Student: The target is the ribosome hibernation-promoting factor (HPF/YfiA family) from Betaproteobacteria, possibly one domain of it.
Target sequence: MMQLDIQTNGFSITEGIRHYTTQRMQFALDRNDGQIIHARVSLADINGPRGGIDKRCQINLALVGQNNIVIEDTEADLYVAIDRASGRCERTLVRRLERLRQHSHDSATIKLADEE
Starting antibody Fv, with HC the heavy chain and LC the light chain, each numbered sequentially from its own first residue: VH: DVQLQESGPSLVKPSQTLSLTCSVTGDSISKRYWSWIRKFPGNRLEYMGYVYSNGSTNYNPSLKSRISITRDTSKNQYYLDLNSVTTEDTATYYCANWILRYWGQGTLVTVSA VL: DIVLTQSPATLSVTPGNSVSLSCRASQSIFLALHWYQQKSHESPRLLIKFVKSLLSGIPSRFSGSGSGTDFTLSINSVETEDFGMYFCQQSYIYDKTFGGGTKLEIK

Co-folded model of the target and the binder:
Amino acid sequence: MMQLDIQTNGFSITEGIRHYTTQRMQFALDRNDGQIIHARVSLADINGPRGGIDKRCQINLALVGQNNIVIEDTEADLYVAIDRASGRCERTLVRRLERLRQHSHDSATIKLADEE
Amino acid sequence: DVQLQESGPSLVKPSQTLSLTCSVTGDSISKRYWSWIRKFPGNRLEYMGYVYSNGSTNYNPSLKSRISITRDTSKNQYYLDLNSVTTEDTATYYCANWILRYWGQGTLVTVSA
Amino acid sequence: DIVLTQSPATLSVTPGNSVSLSCRASQSIFLALHWYQQKSHESPRLLIKFVKSLLSGIPSRFSGSGSGTDFTLSINSVETEDFGMYFCQQSYIYDKTFGGGTKLEIK
Repeated sequence: MMQLDIQTNGFSITEGIRHYTTQRMQFALDRNDGQIIHARVSLADINGPRGGIDKRCQINLALVGQNNIVIEDTEADLYVAIDRASGRCERTLVRRLERLRQHSHDSATIKLADEE
Repeated sequence: DVQLQESGPSLVKPSQTLSLTCSVTGDSISKRYWSWIRKFPGNRLEYMGYVYSNGSTNYNPSLKSRISITRDTSKNQYYLDLNSVTTEDTATYYCANWILRYWGQGTLVTVSA
Repeated sequence: DIVLTQSPATLSVTPGNSVSLSCRASQSIFLALHWYQQKSHESPRLLIKFVKSLLSGIPSRFSGSGSGTDFTLSINSVETEDFGMYFCQQSYIYDKTFGGGTKLEIK
């Protein structure tokens, strides 16, 4: 499921930010959404108008039968935060799915190790 | 893998509506975004717009008064309607997913009297 | 509209040599730049997403660089299967646009 929940804190989302976030997440999840219940992206301006420039992007993927994947990146530029968080999300998702495939194969083929 | 295939007439007369179907296999069109793109003679590519499975759309502003993209999730198909065509709409039409990773084979549509 | 200008329009190369293809955007598009290959009678094929991320199955001789307005696709040691059209495409805004293309042909 590629339905995306984008939430903002401390500012109003623009169509530009919505589009870029959606684009990045569509690329990051690609065809791997069979294991994903939903995806949430939380965007925040941590310092607000007080002279801070910290923009946070947090990505939460809820997975079937697994702990969530939670990625957080904070940058001076919101688009940079979105870019880096989504890239790490993609890599983490791919690694998680590879481990699941290996564990399923190991369990079905070789039921010898109760280690880990 | 997802596969997309365009179908529809190859010849349309000026002032008529160009109507194409994209059939999707290997994936459900539900909860996803789906695009139409065209390539003119001379190799210029133009993004036409997208539809989301709930019927929401976004269209290229240059086409907004003439374009309609719709879907039928029960048939796993989505559609392009382009009204009031002229010879300048002669192109190869492609369907693709929203990020433009998976493309159909393309279908040439000629607009000619 | 965001205009993408590709240069050169045609690039002739002997297989084994390396080439670089240019794409320039009319305004900053950050990293929202993607590269496609289209061979005769085929659909476009996505090679590189977000400037430098190669898609699975794309040979490592392809690489991308740039940011903002200036972007480059590089092919190290061109092979005969690489000849065809190359397009850049921006997704920074909803109104996605493509460059005019570079034809890579055998010298």
All the structures and binding effects we discuss are outputs of a structure prediction model; none was measured in a laboratory.

The starting design is the first baseline. Round one is a single swap in CDR-L3, LC Ile93Phe. Ile93 holds the target's His19 through a backbone hydrogen bond. What does a larger aromatic side chain do there?

Tutor: Predicted affinity is essentially unchanged, so the baseline stays as it is. Phe93 keeps the hydrogen bond to the target's His19. That bond comes from the binder's backbone, which probably explains why the side chain matters little. Elsewhere, LC Tyr94 gains packing against the target's Glu15, while HC Lys31 loses its contact with Met1.

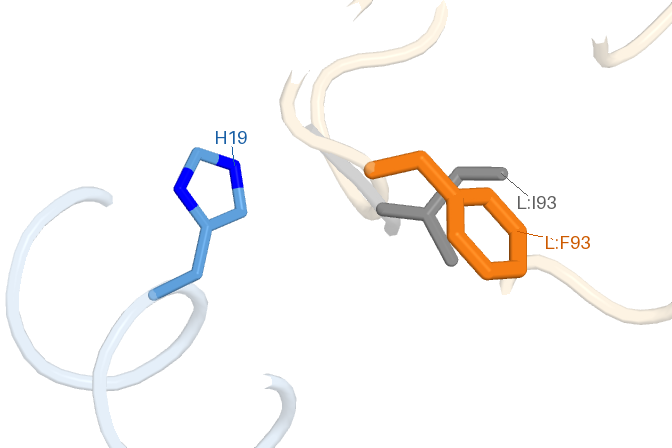
LC Ile93Phe beside the target's His19, with the old side chain in gray, the new one in orange and the target's residues in blue. Dashes in these pictures mark polar contacts in a single prediction; the description keeps to bonds found in a majority of the models.

Student: Next is HC Ile99Leu/LC Lys96Ala. Ile99, in CDR-H3, rests against the target's Gln26 and Phe27. Lys96, in CDR-L3, only grazes Gln23. Leucine is as greasy as isoleucine, so how does the pair fare?

Tutor: The calculation strongly disfavors it, and the baseline is kept. The model no longer settles on a reliable placement, so there are no new contacts to compare. Leucine differs from isoleucine in shape rather than polarity, so a tight fit at 99 is one possible reason. The two swaps come together, though, and neither can be blamed alone.

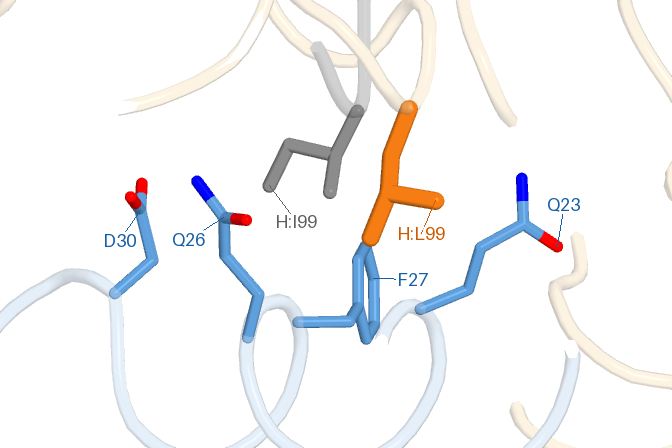
HC Ile99Leu near the target's Gln23, Gln26, Phe27 and Asp30.

Student: Now three swaps on the same baseline: HC Ile99Val/LC Phe50Arg/LC Ile93Leu. Phe50, in CDR-L2, lies across the target's Tyr20, Arg24 and Phe27. What happens when it becomes arginine while position 99 gets slightly smaller?

Tutor: Predicted binding is far weaker, and the baseline doesn't move. Again the model gives no dependable pose. Arg50 would put a positive charge beside the target's own Arg24, in place of an aromatic ring, which is a plausible source of trouble. The valine and leucine swaps remain possible contributors.

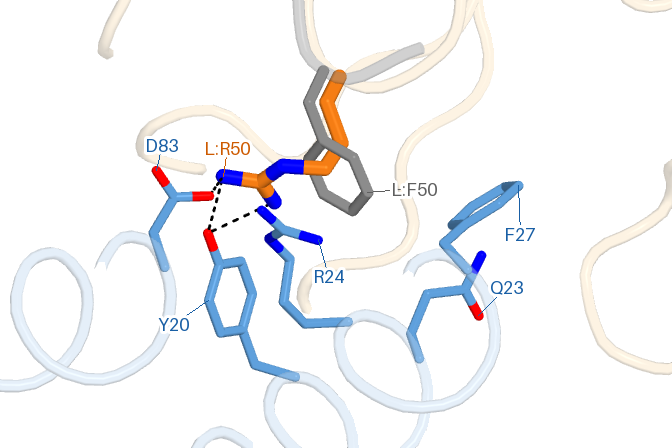
LC Phe50Arg near the target's Tyr20, Gln23, Arg24, Phe27 and Asp83.

Student: The next trio is all in the heavy chain: HC Arg32Gln/Ile99Lys/Tyr102Phe. Arg32, in CDR-H1, forms a salt bridge with the target's Asp33. Tyr102, in CDR-H3, hydrogen-bonds to Arg31 and stacks against it. What does the model make of these?

Tutor: The modelled interface deteriorates badly, and the earlier design remains the baseline. No trustworthy pose survives. Chemically, the trio removes a positive charge facing Asp33, puts a charge where Ile99 met Phe27, and strips the hydroxyl from Tyr102. Any of these could hurt, and the round can't rank them.

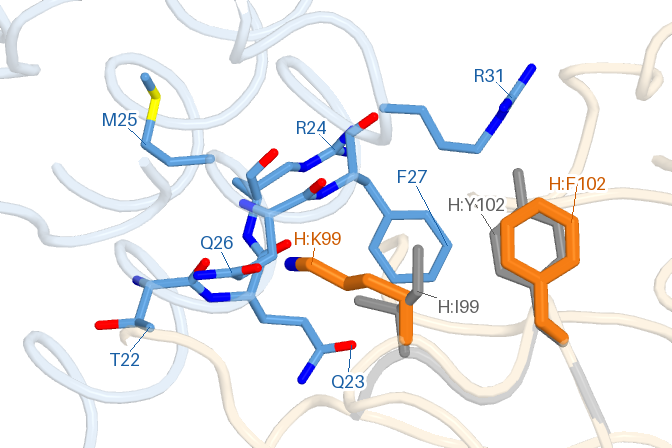
HC Ile99Lys and Tyr102Phe, laid onto the earlier design's pose, near the target's Thr22, Gln23, Arg24, Met25, Gln26, Phe27 and Arg31.

Student: HC Tyr52Phe is a single swap in CDR-H2. Tyr52 has only a glancing contact with the target's Gln3, and the swap removes just its hydroxyl. Does that register?

Tutor: The calculation sees no real difference, so the baseline carries on. Phe52 loses even the glancing contact with Gln3. Since Tyr52 contributes so little to begin with, there is probably little to lose.

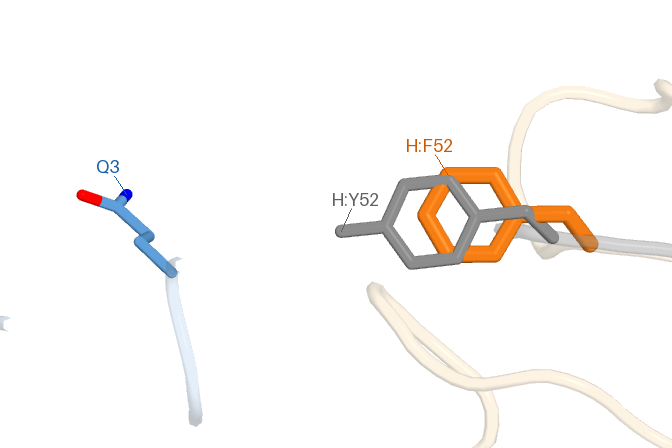
HC Tyr52Phe near the target's Gln3.

Student: Back to CDR-L3 with LC Tyr94Glu. Tyr94 hydrogen-bonds to the target's Glu15 and rests on His19. What if it becomes an acid?

Tutor: This swap is favored by the calculation, and the design carrying it becomes the new baseline. Glu94 keeps its packing against the target's His19 but gives up the hydrogen bond to Glu15. HC Lys31 also loses its contact with Met1. No new contact appears, so the listed contacts don't explain the gain.

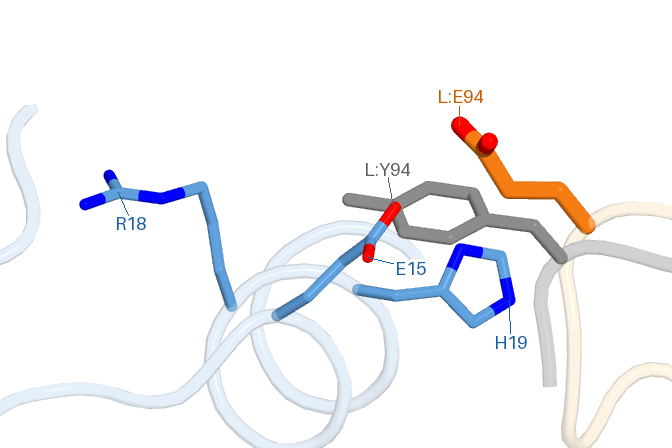
LC Tyr94Glu near the target's Glu15, Arg18 and His19.

Student: On that new baseline come two neighbors in CDR-L1, LC Phe30Arg/Leu31Ser. Phe30 packs against the target's Tyr20, Tyr79 and Val80, while Leu31 just grazes Tyr20 and Asp83. Both swaps trade grease for polarity. Does that pay?

Tutor: Predicted affinity is higher, and the pair is carried forward as the baseline. Arg30 forms a salt bridge with the target's Asp77 and still lies against Tyr79. Ser31 hydrogen-bonds to Tyr20, Arg24 and Asp83. The likely reason is that polar side chains suit this charged, polar patch better. LC Tyr92 also picks up Tyr20 as LC Phe50 lets go of it. The pair's separate shares are unknown.

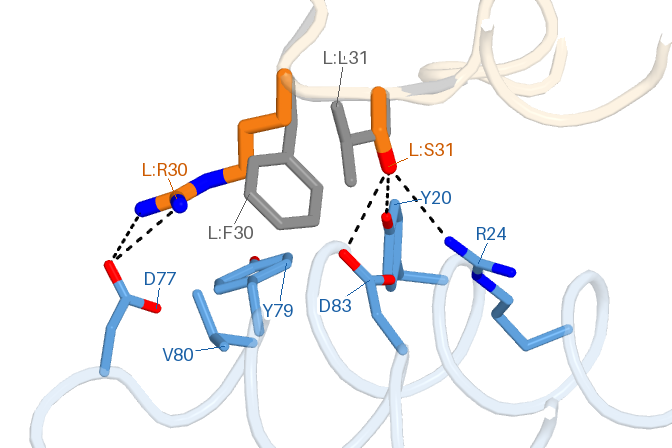
LC Phe30Arg and Leu31Ser near the target's Tyr20, Arg24, Asp77, Tyr79, Val80 and Asp83.

Student: HC Asp27Asn is next, in CDR-H1. Asp27 makes no steady contact with the target, and the swap removes its negative charge. Is there an effect?

Tutor: Predicted binding stays about level, and the baseline is unchanged. Asn27 makes only a marginal contact with the target's Asp33. A residue this loosely engaged probably has little influence, charged or not.

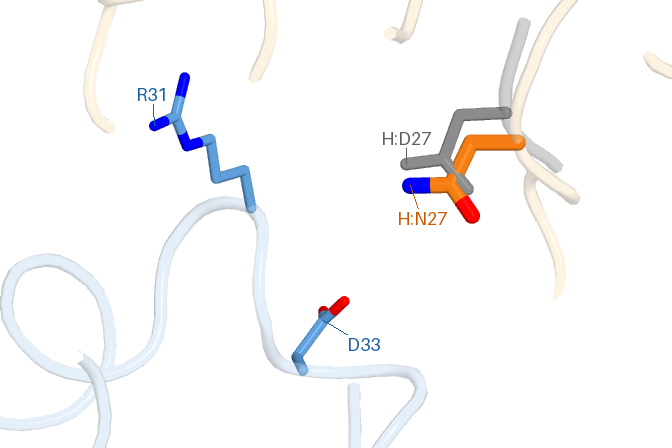
HC Asp27Asn near the target's Arg31 and Asp33.

Student: Now HC Asp27Thr/HC Ile99Thr/LC Ser91Leu. In the current baseline, Ser91 of CDR-L3 makes backbone hydrogen bonds to the target's His19 and Gln23, and its side chain bonds to Gln23 as well. Ile99 still covers Gln26 and Phe27. What follows?

Tutor: Predicted binding is much weaker, so the baseline holds. The model loses its reliable pose. Leu91 cannot make the side-chain hydrogen bond that Ser91 offers Gln23, and Thr99 is more polar than isoleucine next to Phe27. Either may matter, but the round doesn't separate them.

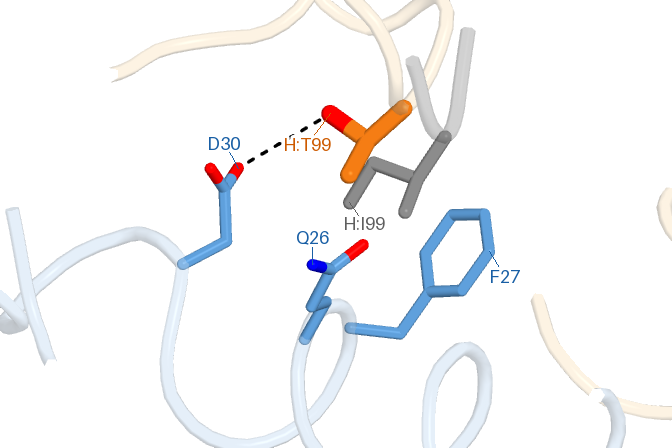
HC Ile99Thr near the target's Gln26, Phe27 and Asp30.

Student: Three light-chain swaps follow: LC Ser31Leu/Phe50Leu/Ile93Phe. This returns leucine to position 31, and Phe50 currently touches the target's Gln23, Arg24 and Phe27. How does it rank?

Tutor: The calculation disfavors it heavily, and the baseline stays. Leu31 drops the hydrogen bonds to the target's Tyr20, Arg24 and Asp83, keeping only a faint touch on Asp83. Leu50 holds on to Arg24 alone. Losing both the polar contacts and the aromatic surface fits the decline, though the shares are unresolved. Residue 93 changes little in its slight contact with His19, and LC Tyr92 gains Tyr79.

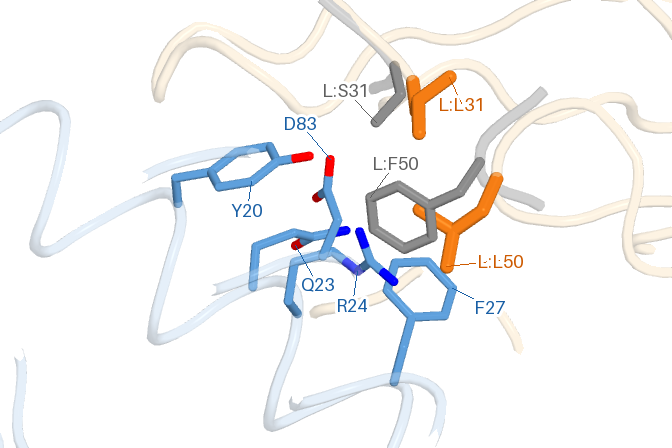
LC Phe50Leu and Ser31Leu near the target's Tyr20, Gln23, Arg24, Phe27 and Asp83.

Student: The next set spans both chains: HC Arg32Lys/LC Ala32Gly/LC Lys96Met. HC Arg32 pairs with the target's Asp33, LC Ala32 in CDR-L1 skims Tyr20 and Gln23, and LC Lys96 has no steady contact. What is the result?

Tutor: The modelled interface improves, and all three swaps enter the baseline. HC Lys32 preserves the salt bridge with the target's Asp33. LC Gly32 still skims Tyr20, and LC Met96 now lightly meets His19 and Gln23. Around them, LC Phe50 regains Tyr20 and LC Tyr92 gains Tyr79, while LC Ser31 loses its bond to Tyr20. The contacts don't show which swap deserves the credit.

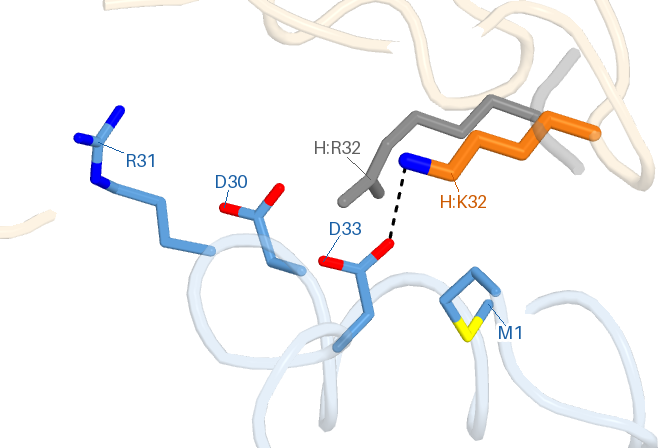
HC Arg32Lys near the target's Met1, Asp30, Arg31 and Asp33.

Student: HC Lys32Tyr tests that CDR-H1 position by itself. Can an aromatic ring stand in for the positive charge?

Tutor: Predicted affinity is lower, and the baseline keeps Lys32. Tyr32 lies against the target's Asp33 but has no charge to pair with it, which probably accounts for the loss. LC Lys49 gains a hydrogen bond to the backbone of Phe27, yet the overall ranking still falls.

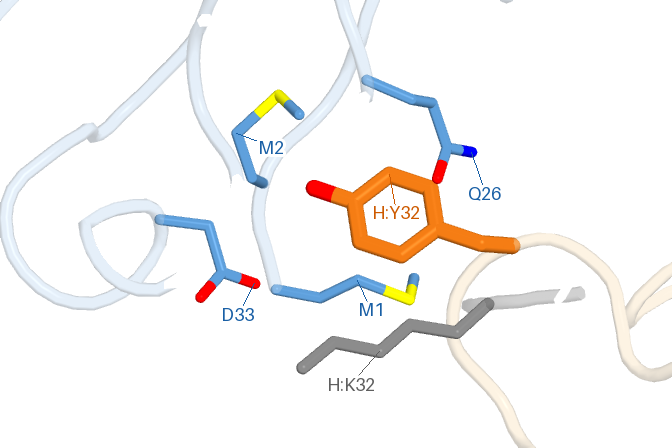
HC Lys32Tyr near the target's Met1, Met2, Gln26 and Asp33.

Student: HC Arg101Lys is another single swap, in CDR-H3. Arg101 forms a salt bridge with the target's Asp30. Does the kind of positive residue matter?

Tutor: Hardly, by this prediction: the two rank about equally, and the baseline retains Arg101. Lys101 keeps the salt bridge with Asp30 and packs against it too. The shared positive charge is the likely reason they are interchangeable.

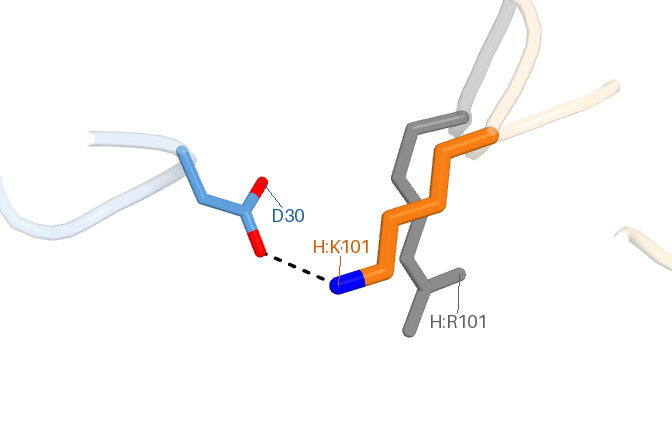
HC Arg101Lys near the target's Asp30.

Student: Then HC Tyr102Trp/LC Phe50Tyr, which swaps aromatics for aromatics. Tyr102 now hydrogen-bonds to the target's Asp30, and Phe50 covers Tyr20, Arg24 and Phe27. Is that conservative enough?

Tutor: No, predicted binding drops sharply, and the baseline stands. Oddly, both new residues keep those contacts. The losses are nearby: LC Ser91 no longer packs against Gln23, and LC Ile93 loses its backbone hydrogen bond to His19. Those changes fit a weaker interface but don't fully explain so large a fall, or say which swap causes it.

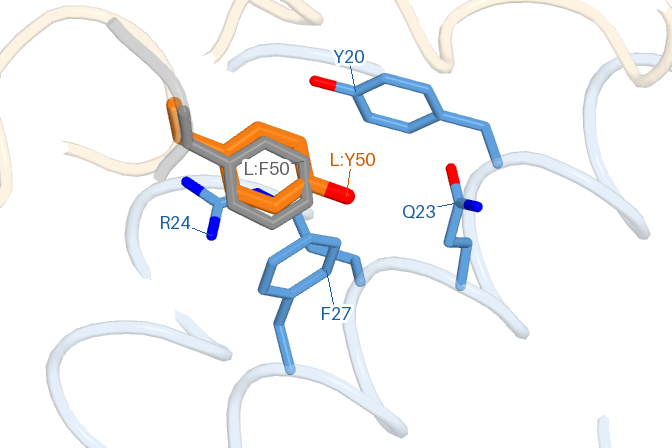
LC Phe50Tyr near the target's Tyr20, Gln23, Arg24 and Phe27.

Student: Two more light-chain positions change in LC His34Trp/Tyr92Gln. His34, in CDR-L1, sits against the target's Phe27. Tyr92, in CDR-L3, touches Tyr20 and Tyr79. What does the model say?

Tutor: It strongly disfavors the pair, and the baseline is retained. No dependable pose remains. Gln92 lacks the aromatic ring that met two target tyrosines, and Trp34 is much bulkier than histidine. Both are reasonable suspects, and neither is isolated.

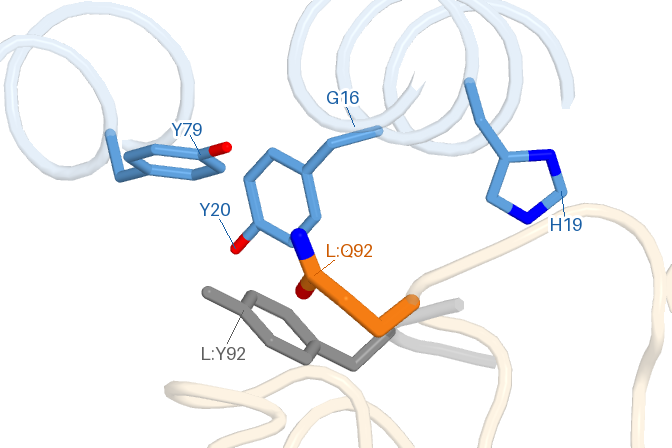
LC Tyr92Gln near the target's Gly16, His19, Tyr20 and Tyr79.

Student: And HC Ile99Phe/LC Gly32Pro/LC Met96Phe? This puts a large ring at position 99 and changes two of the recently adopted residues.

Tutor: The modelled interface is far worse, so the baseline is untouched. HC Phe99 actually touches more, adding the target's Asp30 to Gln26 and Phe27, and LC Pro32 packs against Tyr20. But LC Phe50 and Tyr92 both lose Tyr20, and LC Met96's light contacts vanish. Extra bulk may disturb the fit, but the contacts leave the cause open.

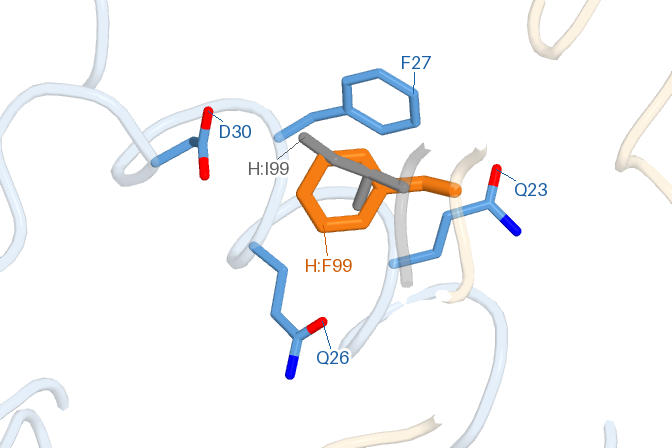
HC Ile99Phe near the target's Gln23, Gln26, Phe27 and Asp30.

Student: So which design ends up on top?

Tutor: The baseline from the HC Arg32Lys/LC Ala32Gly/LC Lys96Met round, which also carries LC Tyr94Glu and LC Phe30Arg/Leu31Ser. Its predicted affinity is far higher than the starting design's.
Final design: VH: DVQLQESGPSLVKPSQTLSLTCSVTGDSISKKYWSWIRKFPGNRLEYMGYVYSNGSTNYNPSLKSRISITRDTSKNQYYLDLNSVTTEDTATYYCANWILRYWGQGTLVTVSA VL: DIVLTQSPATLSVTPGNSVSLSCRASQSIRSGLHWYQQKSHESPRLLIKFVKSLLSGIPSRFSGSGSGTDFTLSINSVETEDFGMYFCQQSYIEDMTFGGGTKLEIK

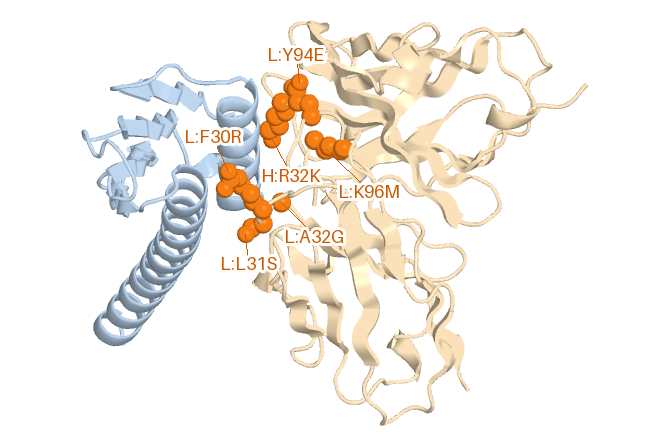
The whole final complex, with the target in pale blue, the binder in pale orange, and the side chains that differ from the start as orange spheres.

Student: What does this target want from a binder?

Tutor: The predictions favor a greasy, aromatic center with charges matched around it. At the center, HC Ile99 and LC Phe50 cover the target's Phe27 and its neighbors. Every replacement tried at either position ranks far worse, though always alongside other swaps, so keeping both is prudent rather than proven. LC Tyr92 against Tyr20 and Tyr79, LC His34 against Phe27, and HC Tyr102 near Asp30 deserve the same caution.

Around that center, the target's acids call for positive side chains. HC position 32 wants lysine or arginine facing Asp33; tyrosine alone there is worse. HC position 101 accepts either one facing Asp30. LC Arg30 reaches Asp77 and LC Ser31 offers hydrogen bonds, a pair favored together. LC Glu94 is favored on its own, for reasons the contacts don't reveal.

LC Ser91 is worth keeping for its hydrogen bonds to His19 and Gln23. LC position 93 tolerates phenylalanine when changed alone, while HC positions 27 and 52 offer little to gain from the swaps tried. What to avoid is losing the charge opposite Asp33 and, more tentatively, putting charge or extra bulk into the center.